A phenylalanine sits on a loop of the target, just after another phenylalanine and an isoleucine, in a greasy patch beside glycine-rich strands. The target is a virulence-associated protein from Nannocystis, possibly just one domain of it, and the binder is a 63-residue miniprotein with three helices. All structures here are computed, and every verdict on binding is a prediction drawn from a modeled interface, not a measurement.

Target sequence: MSTIISRDIVAHDLRSALHGKLDPAKLDEACRKICATSTSYSANGSVASFIFYLQFQVNITTSGGKSFNGKAGGASTPGGGALYGDVYTDNLDLLYRATHSFQFTGTPVYFSLVFFDGSSNVLGTFQSGAVSIVSGIGGGTGSWS

Starting binder: LLEELEEVMDKQLEALRRRGYYEEYEAFREYKRELIEEQRRRGDEEETRSYYEMWKSNYEAFQ

The two are predicted to dock like this:
Amino acid sequence: MSTIISRDIVAHDLRSALHGKLDPAKLDEACRKICATSTSYSANGSVASFIFYLQFQVNITTSGGKSFNGKAGGASTPGGGALYGDVYTDNLDLLYRATHSFQFTGTPVYFSLVFFDGSSNVLGTFQSGAVSIVSGIGGGTGSWS
Amino acid sequence: LLEELEEVMDKQLEALRRRGYYEEYEAFREYKRELIEEQRRRGDEEETRSYYEMWKSNYEAFQ
């Protein structure tokens, strides 16, 4: 099985989360990009949950890699968790400079962030295994530094 | 719409306080102040509505 098939699940869940909330054309393009992007960068990070408010950090671990820090609304159990996964993007420099907002999805089988610019165009994703304290969807803003 | 977002976040703060989640209450209260200020400054009604609908839904599920 290829990673494209598993990203179909991420795209399907994003479509369910944002249906009626994001312009259909932008949502279609976001889902296409999620499924099509093959370039990845190893990453780790953390999540801290304050039940209705979550803090995320994602660190690209290649030499010279930047760190994402985001603040989101959501619903989860309180606590912290470690993130291990990959960032997928066709343009790393654009991801670093243009990220404004993000959506997260947590399921029993995976965790993801989807990064957007200020016009709700997808810039990339972070994908990892499940994080026990994150179950559900949410979103917020953040940036790379 | 911004007033409605503030109201729904206040309901969640009260729920945290009632259940004894004091650390989470303080963190969320500080985040609310920052978020409301940012949403007022940006004036992006679509983004503000997205936050409102998210926490409105979360509050109903949490109850």

That central phenylalanine is the target's Phe52, and all three binder helices reach it. The target's Phe50, Ile51 and Tyr53 flank it, while Lys71 and His100 offer polar partners on the strands. Each candidate carries substitutions in the binder and is compared with the running best, initially the starting design.

## Glu47Leu

Does Glu47Leu increase predicted binding, decrease it or leave it unchanged? It decreases it. Glu47, on helix 3, hydrogen-bonds to the target's His100. Leucine cannot make that bond and finds no lasting contact in exchange, which probably accounts for the loss.

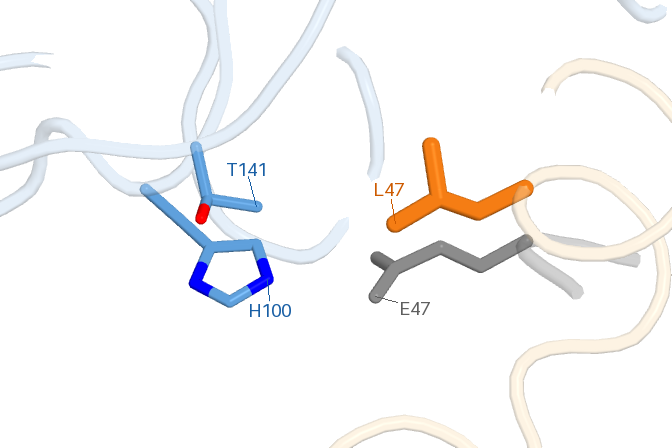
Glu47Leu near the target's His100 and Thr141, with the old side chain gray, the new one orange and target residues blue. Throughout, dashed lines are the polar contacts of just the one model drawn; the text counts only contacts that most of the models share.

## Tyr31Phe

True or false: Tyr31Phe is predicted to outperform the running best? False, it underperforms. With or without its hydroxyl, this ring on helix 2 lies against the target's Tyr53 and Lys71, and the binder's Met54 even gains the target's Gly139. The contacts do not explain the decline.

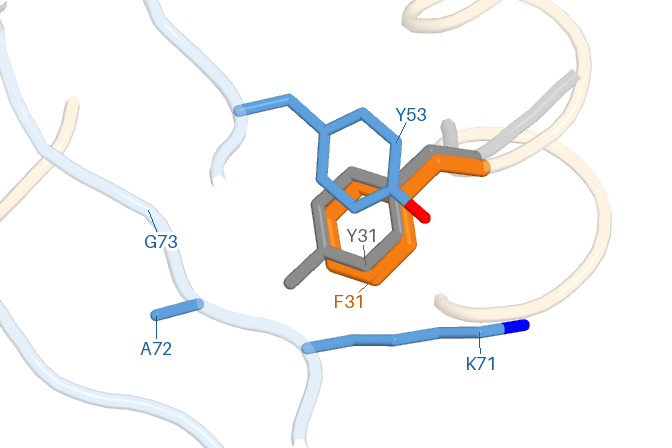
Tyr31Phe beside the target's Tyr53, Lys71, Ala72 and Gly73.

## Gln12Tyr and Glu24Met

Do Gln12Tyr and Glu24Met together compromise predicted binding? Yes, severely, and the binder can no longer be placed with confidence. Gln12, on helix 1, normally rests on the target's Phe52, and Glu24, on helix 2, covers its Phe50, Ile51 and Pro78. Greasier side chains might seem to suit these neighbors, yet one or both apparently fit poorly.

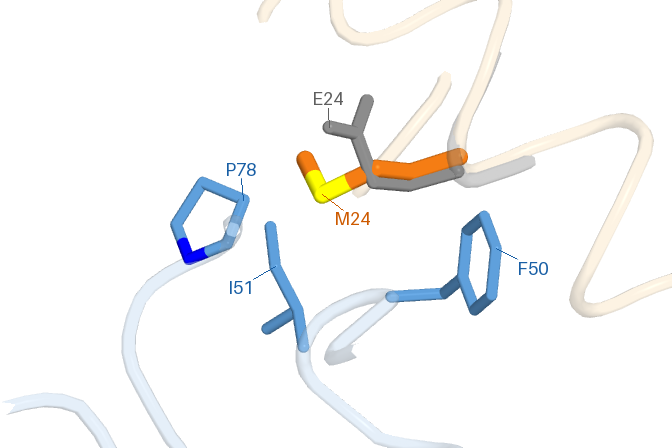
Glu24Met, laid onto the earlier design's pose, with the target's Phe50, Ile51 and Pro78.

## Trp55His

Would you expect Trp55His to bind more tightly or more loosely? More tightly, by prediction, and it becomes the running best. Trp55, on helix 3, leans on the target's Phe52 and Gly73 and hydrogen-bonds to the Phe52 backbone, whereas histidine only grazes them. The binder also loses Glu47's bond to the target's His100 and Tyr51's contact with its Gly140. Perhaps the smaller ring relieves crowding, but the contacts alone do not account for the gain.

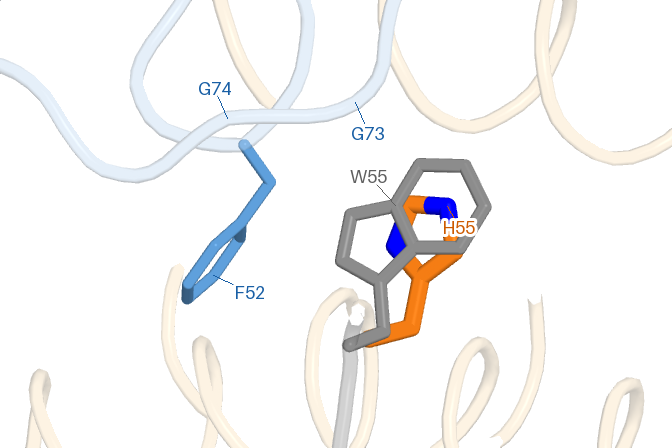
Trp55His beside the target's Phe52, Gly73 and Gly74.

## Tyr21Glu and Glu24Arg

How would you classify the effect of Tyr21Glu with Glu24Arg? Predicted binding decreases greatly, and no reliable binding mode emerges. Tyr21, in a binder loop, normally lies against the target's Ile51, with Glu24 alongside. Trading that ring for a charge and reversing the charge next to it may spoil the cover over this nonpolar patch.

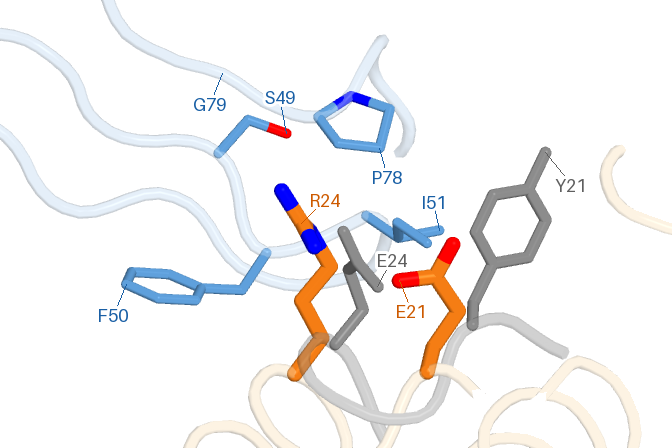
Glu24Arg and Tyr21Glu with the target's Ser49, Phe50, Ile51, Pro78 and Gly79.

## Tyr59Arg

True or false: Tyr59Arg should beat the running best? False, it is predicted to fall far short, with its placement uncertain. Tyr59, on helix 3, only brushes the target's Phe52, so lost contact explains little. The ring may support the binder's own fold, or a charge may be unwelcome here.

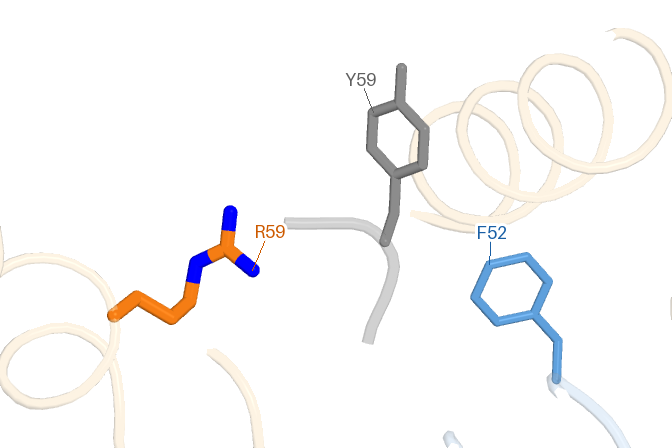
Tyr59Arg, laid onto the earlier design's pose, near the target's Phe52.

## Tyr31Phe with His55

Does Tyr31Phe compromise predicted binding now that His55 is present? No, it roughly matches the running best, which stays as it is. The phenylalanine keeps the target's Tyr53 and Lys71 and extends to Ala72 and Gly73. The hydroxyl seems dispensable in this setting, so a substitution's effect can depend on the rest of the binder.

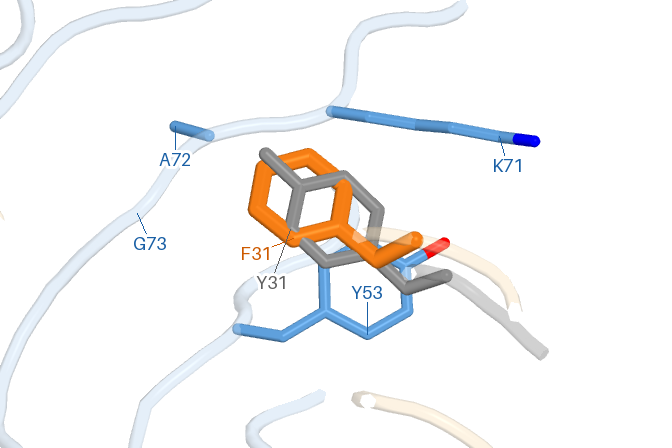
Tyr31Phe with the target's Tyr53, Lys71, Ala72 and Gly73.

## Gln12Arg and Glu47Gln

Is the candidate with Gln12Arg and Glu47Gln predicted to hold more tightly or more loosely? Far more loosely, without a trustworthy pose. Glu47 has no persistent target contact in the running best, so suspicion falls on the long, charged arginine beside the target's Phe52, though the pair cannot be separated.

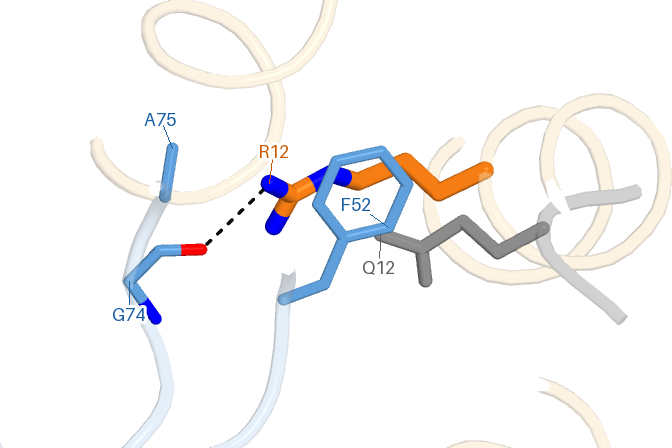
Gln12Arg near the target's Phe52, Gly74 and Ala75.

## Arg42Trp and Phe62Glu

Do Arg42Trp and Phe62Glu raise predicted binding, lower it or leave it alone? They lower it sharply, leaving the complex ill-defined. Arg42, on helix 2, hardly reaches the target's His100, but Phe62, on helix 3, sits against its Ile51 and Phe52. Burying a carboxylate there would be costly, although the bulky tryptophan may contribute.

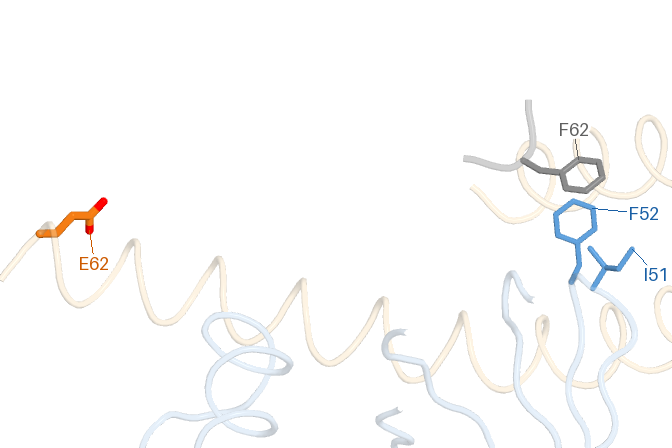
Phe62Glu, laid onto the earlier design's pose, with the target's Ile51 and Phe52.

## Gln12Arg and Tyr59Leu

True or false: Gln12Arg with Tyr59Leu is expected to outperform the running best? False, it does far worse and finds no convincing position on the target. Both original side chains border the target's Phe52, Tyr59 only lightly. Arg12 is common to two poor candidates, but losing the ring at 59 could also be responsible.

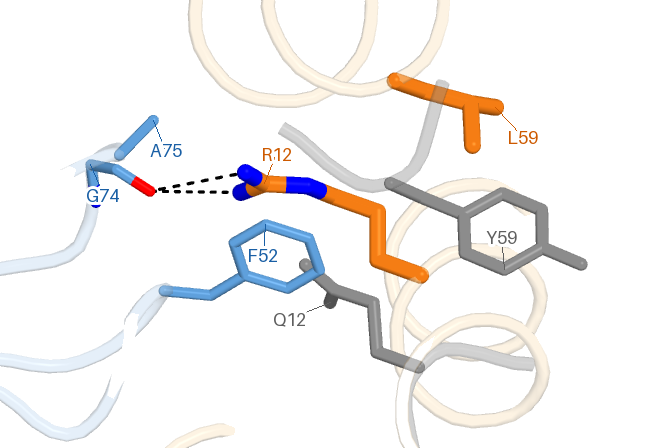
Gln12Arg and Tyr59Leu near the target's Phe52, Gly74 and Ala75.

## Gln12Met

Does Gln12Met alone compromise predicted binding? Yes, it does. Methionine still meets the target's Phe52, but the binder's Leu16 loses Ile51 and Phe52, and its Glu24 loses Pro78. New contacts, from the binder's Glu23 to the target's Phe50 and from Tyr31 to Ala72 and Gly73, apparently do not compensate.

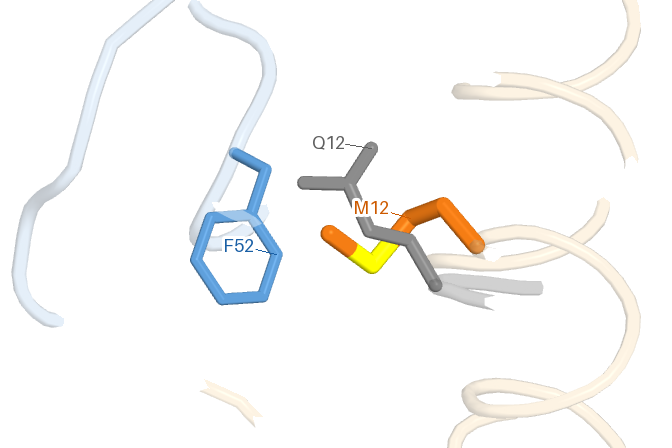
Gln12Met beside the target's Phe52.

## Met54Phe and Phe62Arg

Would Met54Phe with Phe62Arg tighten or loosen the modeled binding? It loosens it greatly, and the binder's position becomes uncertain. Flexible Met54, on helix 3, normally lies over the target's Gly73, where a rigid ring may not fit. Arg62 again brings a charge to the spot facing the target's Ile51 and Phe52. Either could do the damage.

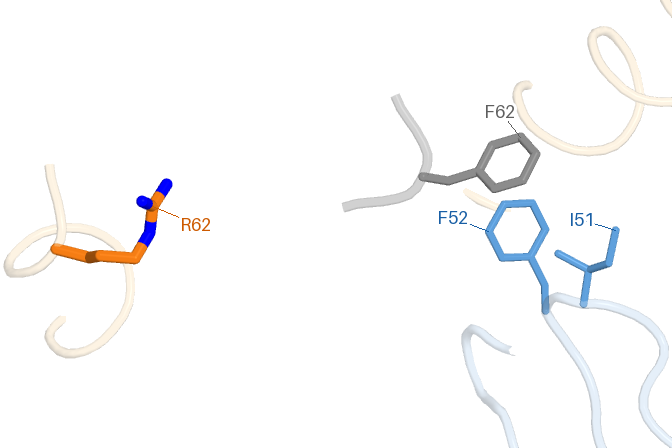
Phe62Arg, laid onto the earlier design's pose, with the target's Ile51 and Phe52.

## Phe28Trp

Is predicted binding increased, decreased or unchanged by Phe28Trp? Decreased. Both rings, on helix 2, contact the target's Phe52 and Tyr53. The binder's Tyr51 and Met54 gain the target's Gly140 and Gly138, respectively, while Glu24 slips off Pro78. The larger ring may nudge the binder out of a snug fit.

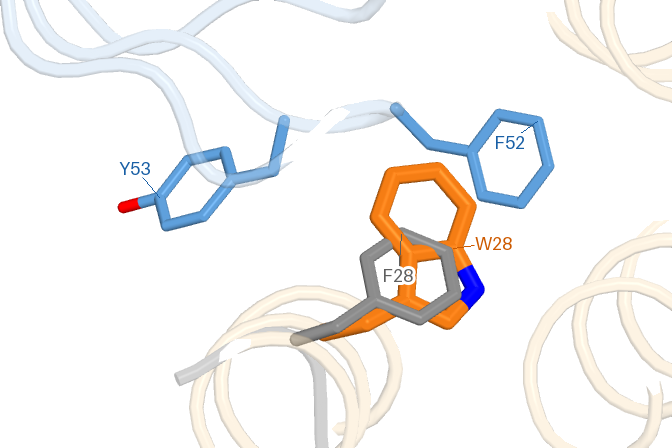
Phe28Trp against the target's Phe52 and Tyr53.

## Arg42Ala and Tyr51Phe

True or false: Arg42Ala with Tyr51Phe is predicted to outperform the running best? True, and both are carried forward. Ala42 gives up a faint contact with the target's His100. On helix 3, Phe51 settles onto the target's Gly140 and Thr141, which tyrosine only skimmed. The binder's Glu47 regains its hydrogen bond to His100, and Met54 reaches the target's Gly138. Trimming may let the binder sit closer to these strands, but neither substitution can be credited alone.

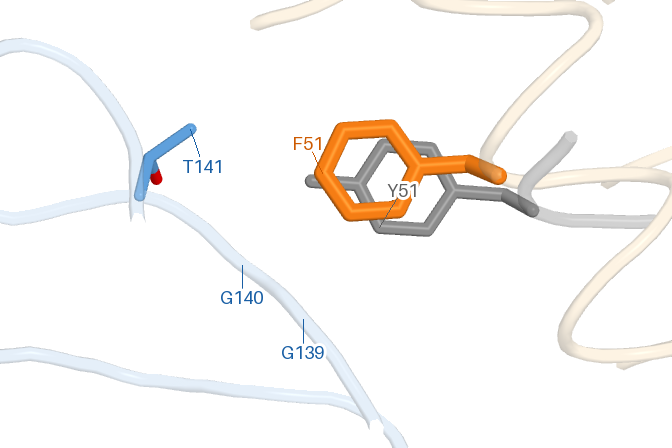
Tyr51Phe over the target's Gly139, Gly140 and Thr141.

## Leu16Lys

Does Leu16Lys compromise predicted binding? Yes, heavily, and no dependable pose remains. Leu16, on helix 1, nestles against the target's Ile51 and Phe52. These offer nothing to a lysine's charge, which would presumably rather stay in water.

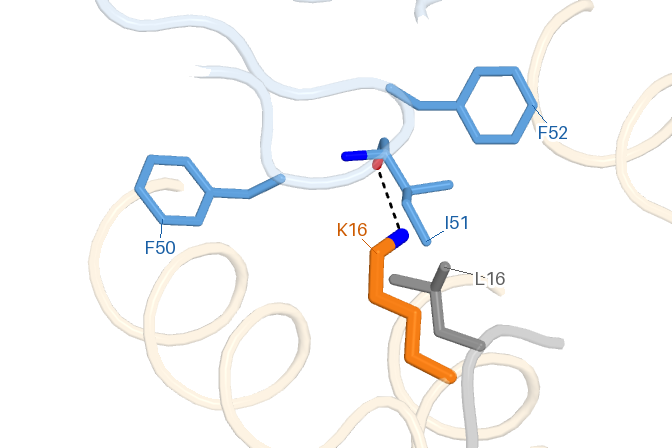
Leu16Lys near the target's Phe50, Ile51 and Phe52.

## Tyr31Asn

Would you expect a tighter or looser hold from Tyr31Asn? The prediction is far looser. Asparagine still touches the target's Tyr53 and hydrogen-bonds to both it and Lys71, and the binder's Ser50 picks up the target's Lys21. However, Glu47 loses the target's His100, and the binder's Phe51 loses Gly140. The new hydrogen bonds seem a poor exchange for a broad ring.

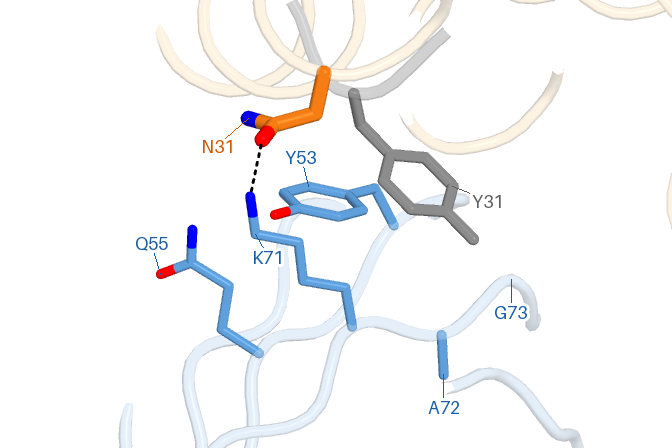
Tyr31Asn with the target's Tyr53, Gln55, Lys71, Ala72 and Gly73.

## Glu23Asp and Glu24Phe

Which way do Glu23Asp and Glu24Phe move predicted binding, if at all? Steeply down. On helix 2, the shorter Asp23 loses a marginal contact with the target's Phe50, while Phe24 keeps Phe50, Ile51 and Pro78. The binder's Glu38 even gains a hydrogen bond to the target's Thr141. These contacts leave so large a drop unexplained.

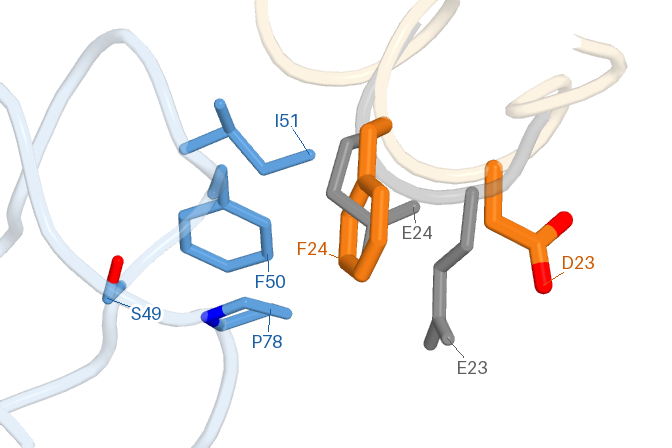
Glu24Phe and Glu23Asp with the target's Ser49, Phe50, Ile51 and Pro78.

## Glu24Thr and Tyr31Glu

True or false: Glu24Thr with Tyr31Glu should surpass the running best? False, it is predicted to be far weaker, with its docking in doubt. Threonine is probably too short to span the target's Phe50, Ile51 and Pro78. Glutamate might pair with the target's Lys71, but it removes the ring from Tyr53. Either loss could matter.

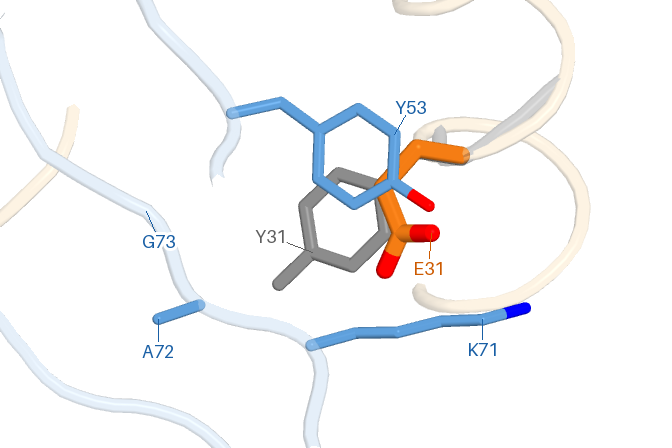
Tyr31Glu, laid onto the earlier design's pose, with the target's Tyr53, Lys71, Ala72 and Gly73.

## Tyr31Trp

Does Tyr31Trp compromise predicted binding? No, it is an improvement and becomes the running best. Tryptophan keeps the target's Tyr53 and Lys71 and spreads over Ala72 and Gly73. Phenylalanine once reached the same residues without a gain, so the benefit plausibly comes from the larger ring covering this shallow surface more fully.

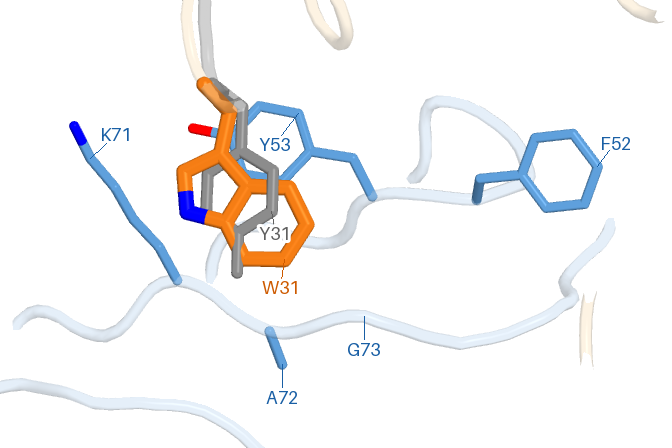
Tyr31Trp with the target's Phe52, Tyr53, Lys71, Ala72 and Gly73.

## What the target asks of a binder

The best design overall combines Tyr31Trp, Arg42Ala, Tyr51Phe and Trp55His. Its interface is modeled with confidence, and it is predicted to bind far better than the starting design.

Final binder: LLEELEEVMDKQLEALRRRGYYEEYEAFREWKRELIEEQRRAGDEEETRSFYEMHKSNYEAFQ

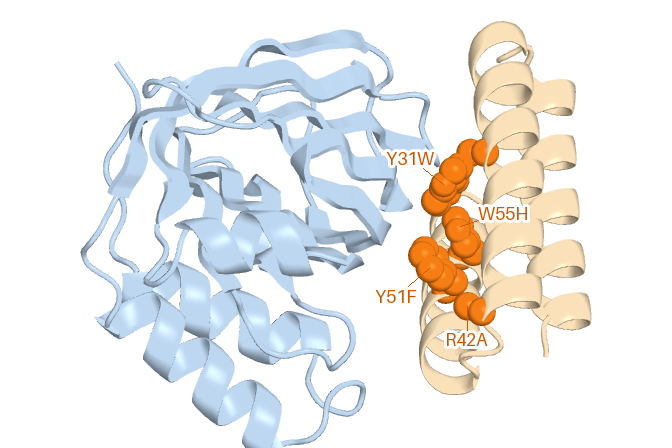
The whole final complex, with the target pale blue, the binder pale orange and side chains that differ from the start as orange spheres.

Around the target's Phe50 to Tyr53, the predictions favor nonpolar cover from the binder's Leu16, Tyr21, Ala27, Phe28 and Phe62. They also favor keeping Gln12 and Glu24 over the greasier replacements tried, though Glu24 is only ever changed in pairs. Along the strands, they favor a broad aromatic at binder position 31, Phe51 together with a small residue at 42, flexible Met54, and histidine over tryptophan at 55. Polar links complete the modeled interface: the binder's Glu34 forms a salt bridge with the target's Lys71, Glu47 hydrogen-bonds to His100, and Asn58 to the backbone of Gly74.

The predictions argue against new charges near the target's Ile51 and Phe52, whether at binder position 16 or 59 or, on the evidence of paired substitutions, at 12, 21 or 62. They also disfavor extra bulk at 28 and a small polar side chain at 31, even one that adds hydrogen bonds.